Client: The target is a DUF4142 domain-containing protein from Hymenobacter: MRGSLLLSFPSRPLLFSLAVAWLTACSSDGGGKDAVESATAQNESKISSADVTEKQEADARFLVKTTSNALLEVELAKLAQARATTPAVRAYGTRLVQNRLDLLAALRTLADAKKLALPAALGADEQAAYHEVSTKTGNELDKSIMKLLVKAQKQDDNAFDDMKDDAYDGDIRGFAAKYQRPVSEELDGAKEVADVTDDLP

The starting binder is this nanobody: EVQLVESGGGLVQPGGSLTLSCAASGFTISSYPLAWYRQAPGKKRELVAGVSRTGFTIYMDSVKGRFTISRDNAKNSVYLQMNSLRAEDTAVYYCAAFRVGFLEEFYWGQGTLVTVSS

Computed backbone of the complex, before any changes:
């Protein structure tokens, strides 16, 4: 088997199996329906045809949103490693890449176990946010990277804190509980580095 | 060169047990999430079990309580203990390691056949 799939290689029916043509018209450039919208639509269709509850849909949205944020965070962390001039930002990027790849693998195996779709690429909003940051240089780049990382990780921290208690599926609830502390610790680290970059000219 | 080599497959009667092993070479598994997948003839490959770098595990529903995934970073290996085997567990079992960001990149083994038949 080719090694080109997430941990969720068995998502063979199409990681982006698009149920509706205009939803599947998400541009590779992010100009139409994007990867996040496609995954959400796939899960809503699967859940609806399985005659399930709103709580199961909330579980799927949690996995999709967490995956989308983690993909963005990995790209920002790689950008920090490659182009940041602040040593603390580069060091943070190195740690974050590893931790978010672990989170992404857990998300992929969990979604495979539940037969849920995840985005394999950034959605349009995440692509635009990344692009805006990536056009900057010097201190402005470092500031923008850390600002966006803190924003995404605050969303993660809130979502994991909620879903460790509220997720309908027991495995999804256990996943949220297991990763809540690491997610909160990475946010604390991001805030500390953002304080450093806030002081740059 | 990166390799994953599965072993431990074979013929076993229903209710029996097997331990699958997967030895990695060319990279150190300690930094990678790992999984076992399986593919029965004429069916799609499906996740059996996954384990994160830090020990978080997930199992497909049909194997919960019967199968256990474990990693041994010192031996650069991942294992699947399979108990209470059933005919529907018959498949080729693949070891996999998750590798890279946006691209779906896995290192895959060649597979080991498990046949559960009386």
């Amino acid at each position: 088997m080719r090694g080109s799939l997430l941990l969720s290689f068995p998502s063979r029916p199409l990681l982006f199996s698009l149920a509706v043509a205009w939803l599947t018209a998400c541009s590779s450039d992010g100009g139409g329906k994007d990867a996040v919208e496609s995954a959400t639509a796939q899960n809503e269709s699967k859940i609806s045809s399985a005659d399930v509850t709103e709580k199961q849909e909330a579980d799927a949205r949690f996995l999709v949103k967490t995956t989308s944020n983690a993909l963005l965070e990995v790209e920002l962390a790689k950008l920090a490693q490659a182009r940041a001039t602040t040593p603390a930002v580069r060091a943070y990027g190195t740690r974050l890449v590893q931790n978010r790849l672990d989170l992404l693998a857990a998300l992929r195996t969990l979604a495979d176990a539940k037969k849920l779709a995840l985005p394999a690429a950034l959605g349009a909003d995440e692509q635009a946010a990344y692009h805006e940051v990536s056009t900057k240089t010097g201190n402005e780049l470092d500031k923008s990277i850390m600002k966006l990382l803190v924003k995404a990780q605050k969303q993660d921290d809130n979502a994991f804190d909620d879903m460790k208690d509220d997720a309908y599926d027991g495995d999804i609830r256990g996943f949220a509980a297991k990763y809540q502390r690491p997610v909160s610790e990475e946010l604390d680290g991001a805030k500390e580095v953002a304080d450093v970059t806030d002081d740059l000219p | 060169e990166v390799q994953l080599v599965e072993s431990g497959g074979g013929l076993v009667q229903p209710g029996g047990s097997l331990t699958l092993s997967c030895a990695a070479s060319g990279f150190t598994i300690s930094s990678y999430p790992l999984a076992w997948y399986r593919q029965a003839p004429g069916k799609k490959r499906e996740l059996v079990a996954g384990v994160s770098r830090t020990g978080f595990t997930i199992y497909m529903d049909s194997v919960k309580g019967r199968f256990t995934i474990s990693r041994d970073n010192a031996k650069n290996s991942v294992y699947l203990q399979m108990n209470s085997l059933r005919a529907e567990d018959t498949a080729v079992y693949y070891c996999a390691a998750f590798r890279v960001g946006f691209l779906e990149e896995f290192y895959w083994g060649q597979g080991t056949l498990v046949t559960v038949s009386s």

Where do they meet?

Consultant: Mostly along two helical stretches of the target, around Gln98 to Lys114 and Asp171 to Tyr179. The nanobody's CDR2 loop spans both, while CDR1, CDR3 and several framework residues meet the first. Numbering is sequential along each chain, with no antibody scheme. Every structure and effect on binding here is computed, not measured.

Client: What does Phe56Tyr in the binder's CDR2 do?

Consultant: It is predicted to be damaging. Phe56 nestles among the target's Gly174, Phe175, Lys178 and Tyr179, whereas the tyrosine design has no reliable placement. The added hydroxyl may suit this largely nonpolar spot poorly. The start remains the incumbent, meaning the best design so far.

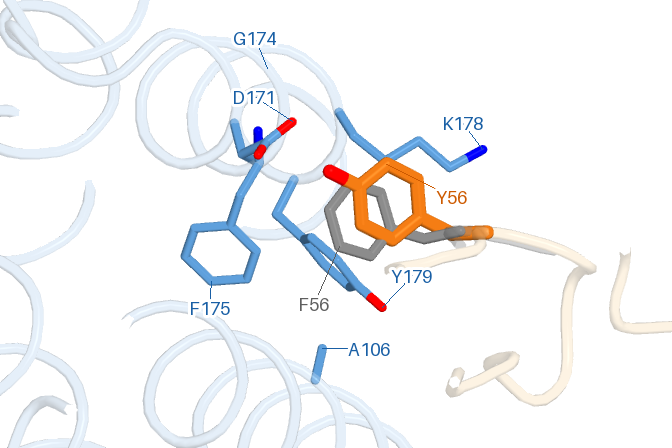
Phe56Tyr near target Gly174, Phe175, Lys178 and Tyr179, with the old side chain gray, the new one orange and target residues blue. Dashes in these pictures mark polar contacts in a single prediction; a bond that most other predictions lack is treated as absent in the text.

Client: And Tyr59Met in CDR2, with Glu104Trp and Glu105Leu in CDR3?

Consultant: They are predicted to be tolerated, without gain, so the incumbent stays. Glu104 only grazes the target, while the bulky tryptophan reaches its Thr67, Leu104, Arg108, Leu118 and Ala120 in a shifted pose. Binder positions 59 and 105 contribute little contact either way. Touching more surface need not improve a design.

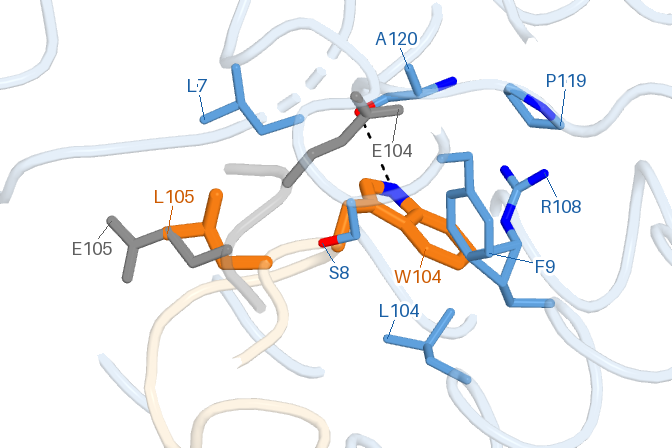
Glu104Trp and Glu105Leu, with target Leu104, Arg108 and Ala120.

Client: What about Phe98Val in CDR3?

Consultant: That is computed to be strongly unfavorable. Phe98 rests against the target's Ala105 and Arg108, and with valine no convincing complex emerges. The short side chain probably cannot fill the space the ring occupies.

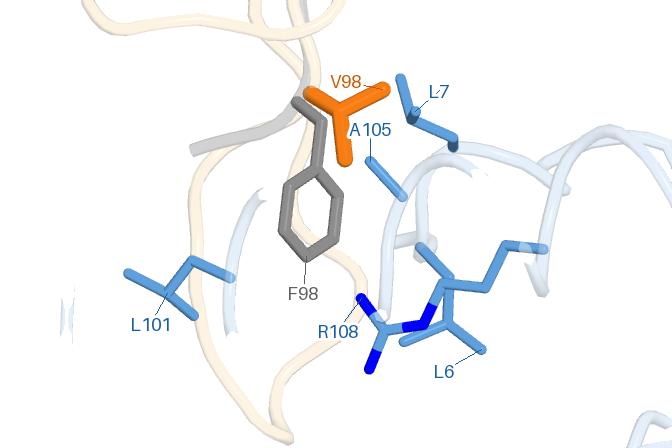
Phe98Val laid onto the earlier pose, beside target Leu101, Ala105 and Arg108.

Client: Suppose CDR3 takes Val100Thr, Glu105Gln and Phe106Tyr.

Consultant: Predicted binding is about level with the incumbent, so they are not kept. The pose moves, Thr100 settles closer to the target's Leu101, and Tyr106 hydrogen-bonds to target Arg108, where phenylalanine merely brushed Leu5. Position 105 still has no lasting partner.

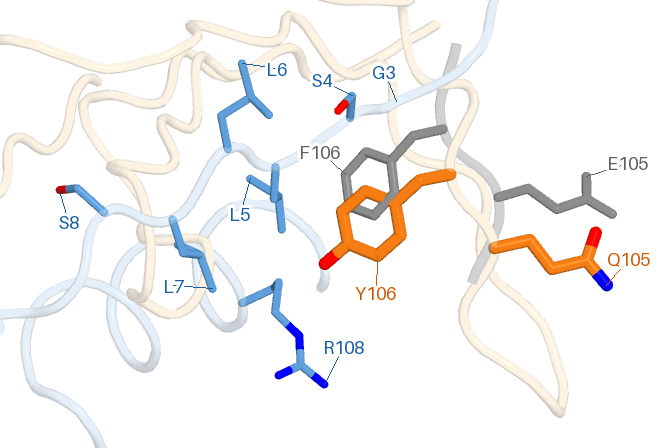
Phe106Tyr and Glu105Gln, with target Arg108 and Gly3 through Ser8.

Client: How do Ile58Arg and Tyr59Phe in CDR2 fare with Leu103Trp in CDR3?

Consultant: They make a far poorer predicted binder, with no dependable pose. Ile58 lies against the target's Thr109, Leu110, Ala113 and Asp171, while the other two original residues have little or no contact. A long, charged arginine may fit that patch badly, but the changes are not separated.

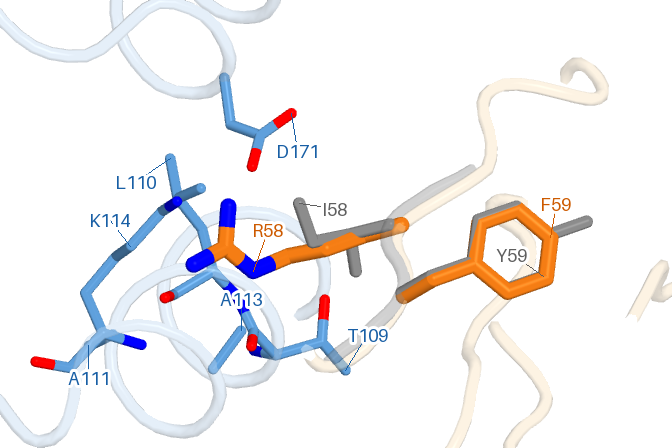
Ile58Arg and Tyr59Phe laid onto the earlier pose, near target Thr109, Leu110, Ala113 and Asp171.

Client: And Phe102Arg alone, in CDR3?

Consultant: It is computed to be neutral, and the incumbent stands. Phenylalanine touches the target's Glu75, while arginine finds no steady partner as the binder shifts. That ring contact appears dispensable.

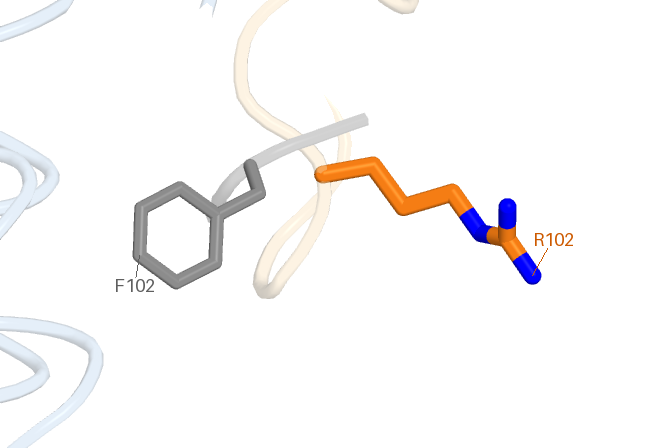
Phe102Arg, with the old binder laid onto the new pose and no target residue close enough to draw.

Client: What happens with Phe56Asn in CDR2, plus Leu103Phe and Glu105Tyr in CDR3?

Consultant: The set is predicted to be severely damaging, and its contacts cannot be trusted. Of the original residues, only Phe56 steadily engages the target. Trading its ring for a small polar amide beside target Phe175 and Tyr179 is a plausible cause, though the new CDR3 aromatics could contribute.

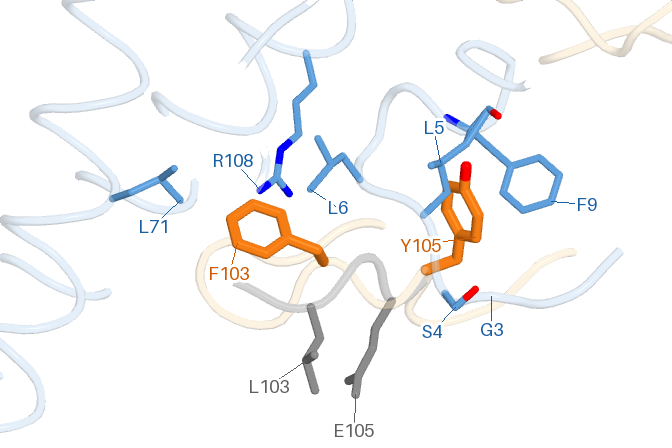
Leu103Phe and Glu105Tyr laid onto the earlier pose, with target Leu5, Phe9, Leu71 and Arg108.

Client: What of Arg53Ala, Thr54Asp and Ile58Val, all in CDR2?

Consultant: This design is a poorer predicted binder, with an uncertain placement. Arg53 forms a salt bridge with the target's Asp102 and a hydrogen bond to Asn99, which alanine's side chain cannot do. Asp54 could also put a negative charge near Asp102, and valine shortens the side chain at 58. The loss cannot be pinned on any one of them.

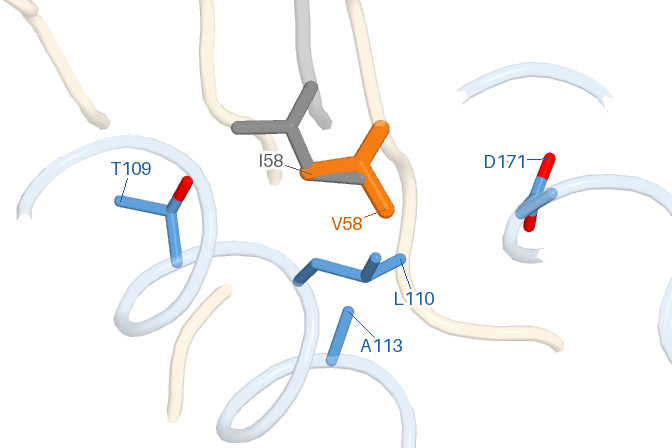
Ile58Val, with target Thr109, Leu110, Ala113 and Asp171.

Client: And Arg53Ala and Thr54Asp with Glu105Gly in CDR3?

Consultant: That combination is computed to be highly unfavorable, again without a credible pose. Glu105 has no stable contact to lose, although glycine might loosen the loop. The shared pair suggests that removing a positive charge and adding a negative one near target Asp102 is costly.

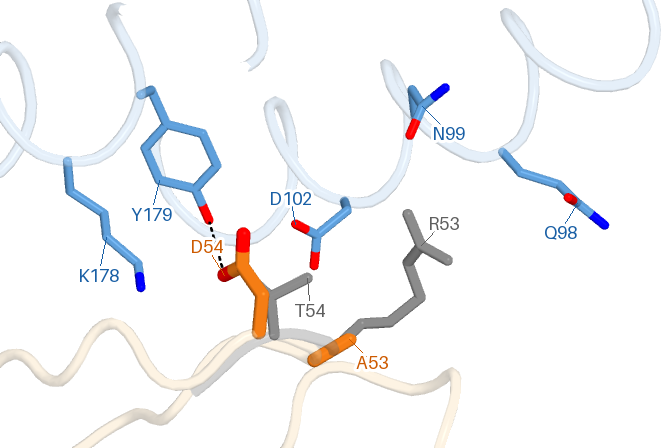
Arg53Ala and Thr54Asp, with target Gln98, Asn99, Asp102, Lys178 and Tyr179.

Client: How about Ala35Ser in CDR1?

Consultant: It is predicted to be very damaging. Ala35 only skims the target's Thr109, yet the serine design has no well-defined complex. The contacts don't explain this; perhaps a hydroxyl is hard to accommodate there.

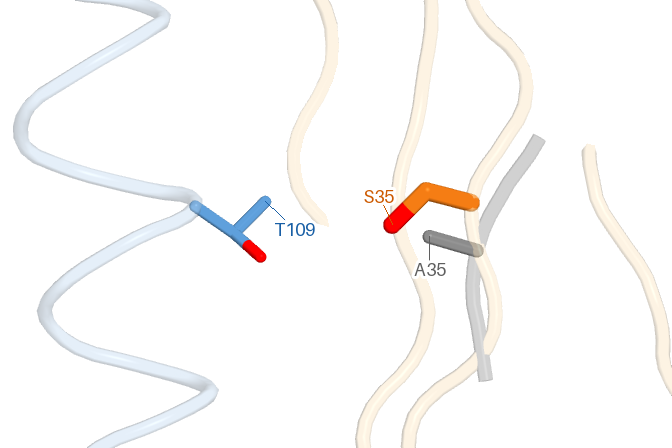
Ala35Ser beside target Thr109.

Client: What does Ile58Val do by itself?

Consultant: It gives a better predicted binder and becomes the incumbent. Isoleucine meets the target's Thr109, Leu110, Ala113 and Asp171, while valine keeps Leu110. The pose adjusts, and binder Phe98 leaves target Arg108. A smaller, still hydrophobic side chain may let the nanobody seat more comfortably. This also points to Arg53Ala and Thr54Asp as the trouble in the earlier design containing Val58.

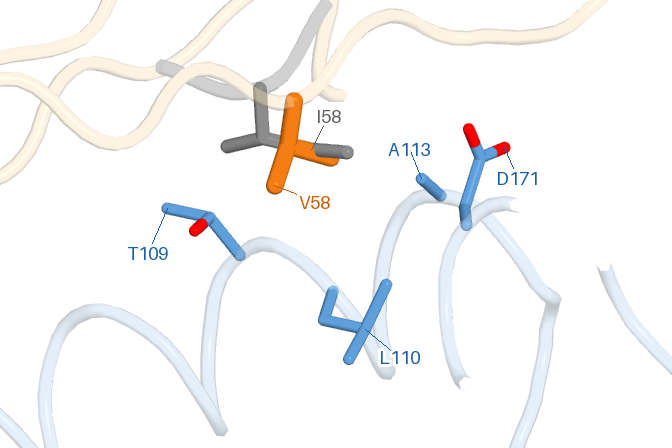
Ile58Val among target Thr109, Leu110, Ala113 and Asp171.

Client: With Val58 in place, what about Pro33Ala in CDR1?

Consultant: The change is predicted to be tolerated but no improvement, so it is left out. Proline sits against the target's Ala105, which alanine scarcely reaches in the shifted pose. That contact seems to matter little here.

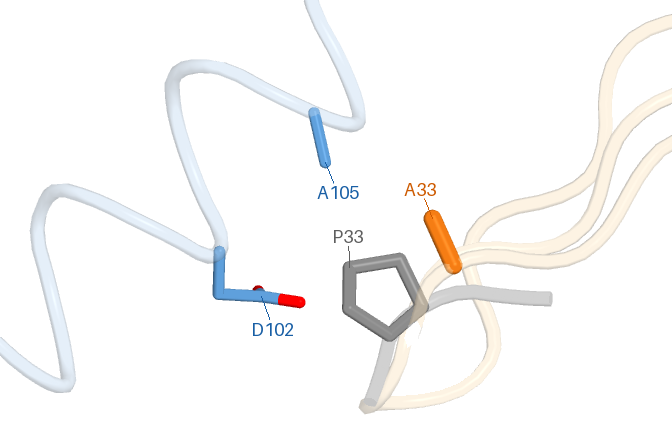
Pro33Ala near target Asp102 and Ala105.

Client: And Gly101Met in CDR3?

Consultant: It is computed to be unfavorable. Glycine lightly touches the target's Leu71 and Leu104, whereas methionine grazes Lys78. The binder shifts and gains contacts elsewhere, with target Leu101 and Arg108, so contacts alone don't account for the decline. The loop may need glycine's small size or flexibility.

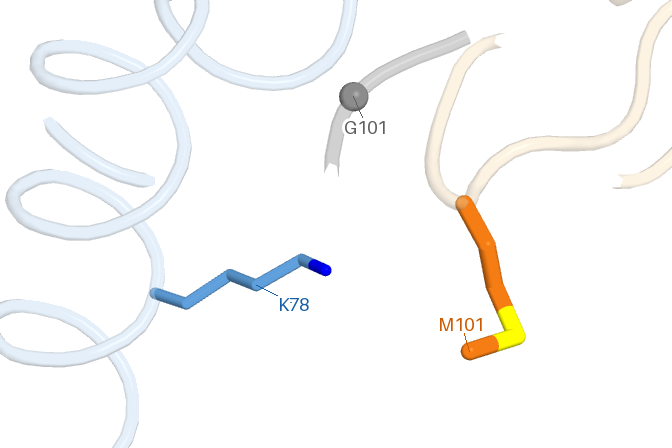
Gly101Met near target Lys78, with the old binder laid onto the new pose.

Client: What comes of Thr54Ser in CDR2, with Val100Gly and Phe102Val in CDR3?

Consultant: Together they are predicted to be advantageous, and all join Val58 in the incumbent. Thr54 has only glancing contacts, but in the new pose Ser54 hydrogen-bonds to the target's Asp102, makes backbone hydrogen bonds with Asp102 and Lys178, and leans on Tyr179. Meanwhile, binder positions 100 and 102 give up their contacts with target Leu104 and Ala121. Less bulk may let CDR2 settle closer, though no single change can take the credit.

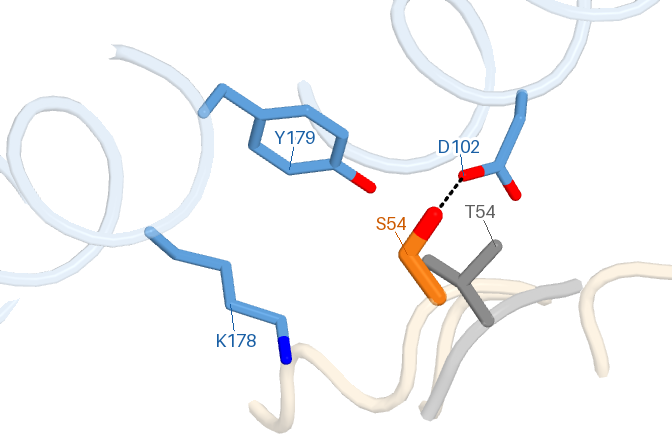
Thr54Ser, with target Asp102, Lys178 and Tyr179.

Client: From there, what about Phe56Tyr, Gly101Lys and Val102Ala?

Consultant: The result is a much poorer predicted binder that cannot be placed reliably. Phe56 now fits among the target's Ala106, Phe175, Lys178 and Tyr179, Gly101 brushes its Leu101 and Leu104, and Val102 has no steady partner. Tyrosine at 56 and a large residue at 101 are each unfavorable in earlier designs, so either could be responsible.

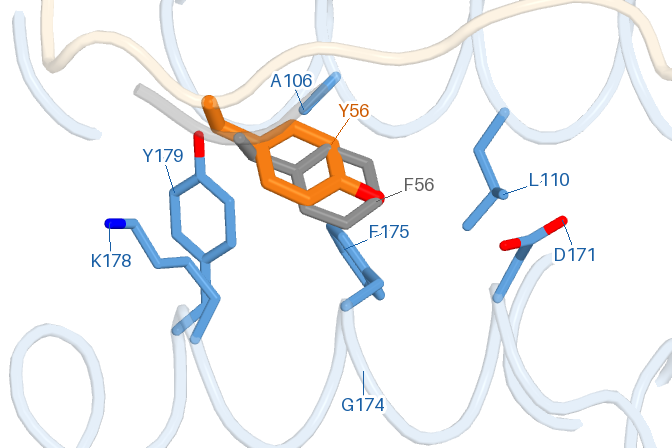
Phe56Tyr among target Ala106, Leu110, Phe175, Lys178 and Tyr179.

Client: How does Ser54Lys in CDR2 compare?

Consultant: It is predicted to be tolerated, with no advantage, so serine stays. Lysine loses the hydrogen bonds to target Asp102, keeps the backbone bond with Lys178, and lies along Tyr179 and Pro182. As the pose shifts, binder Phe56 gains target Gly174, and binder Glu46 loses a salt bridge to Lys115. Serine's bonds to Asp102 therefore seem replaceable.

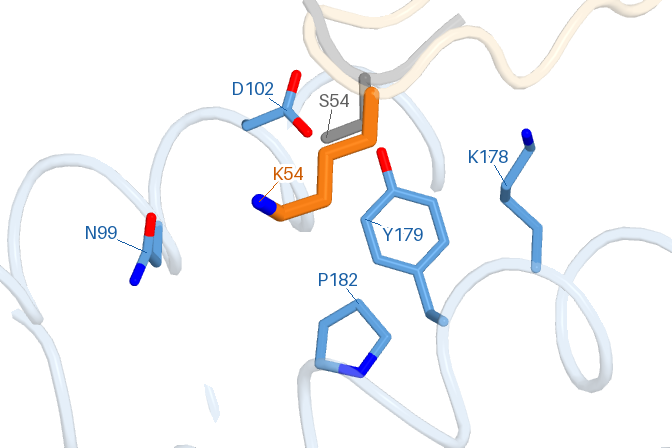
Ser54Lys, with target Asp102, Lys178, Tyr179 and Pro182.

Client: And Pro33Ala on this incumbent?

Consultant: Here it is computed to be strongly favorable, and it is kept. Alanine again loosens the contact with target Ala105, but now the binder shifts so that its Gly100 forms a backbone-to-backbone hydrogen bond with target Leu101. Since the same change is neutral before Thr54Ser, Val100Gly and Phe102Val, its benefit appears to depend on that set. Removing proline may allow an approach that the bulkier loops prevent.

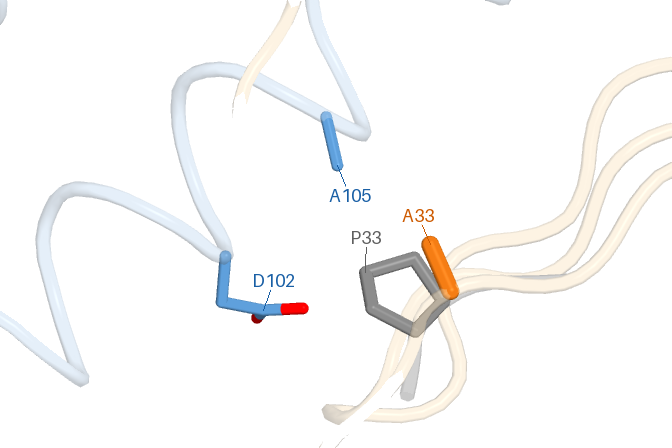
Pro33Ala beside target Asp102 and Ala105.

Client: Which design is best overall?

Consultant: The one carrying Pro33Ala, Thr54Ser, Ile58Val, Val100Gly and Phe102Val. It is a far better predicted binder than the start, with a confidently modelled interface.

Its sequence is: EVQLVESGGGLVQPGGSLTLSCAASGFTISSYALAWYRQAPGKKRELVAGVSRSGFTVYMDSVKGRFTISRDNAKNSVYLQMNSLRAEDTAVYYCAAFRGGVLEEFYWGQGTLVTVSS

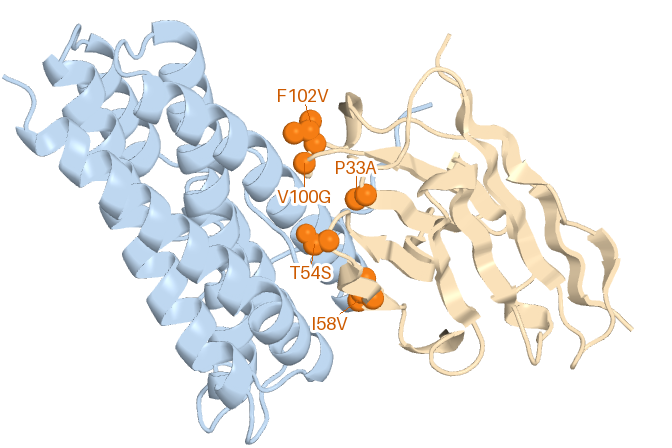
The whole final complex, with the target pale blue, the binder pale orange and side chains that differ from the start as orange spheres.

Client: So what does this target want from a binder?

Consultant: The predictions favor phenylalanine at binder position 56, against the target's Phe175 and Tyr179, and another at 98, over its Ala105. They favor a compact hydrophobic valine at 58 beside target Leu110, and probably arginine at 53, near Asn99 and Asp102. Position 54 accepts serine or lysine. Small residues do well in combination, with Ala33, Ser54, Gly100 and Val102 accompanying a CDR3 that makes backbone hydrogen bonds with target Leu101 and Arg108.

The framework also takes part, though no change tests it. Binder Tyr37 hydrogen-bonds to target Asp112, Leu47 covers Thr109 and Ala113, and Asp61 and Lys64 pair with the target's Lys114 and Asp171.

The predictions argue against tyrosine at binder position 56, valine at 98, serine at 35 and methionine at 101. Less certainly, because they come in groups, they disfavor asparagine at 56, arginine at 58, lysine at 101, and Ala53 paired with Asp54. Extra contacts from positions 104 and 106 bring no computed gain in the designs tried, so the fit of the central residues appears to matter more than added bulk around them.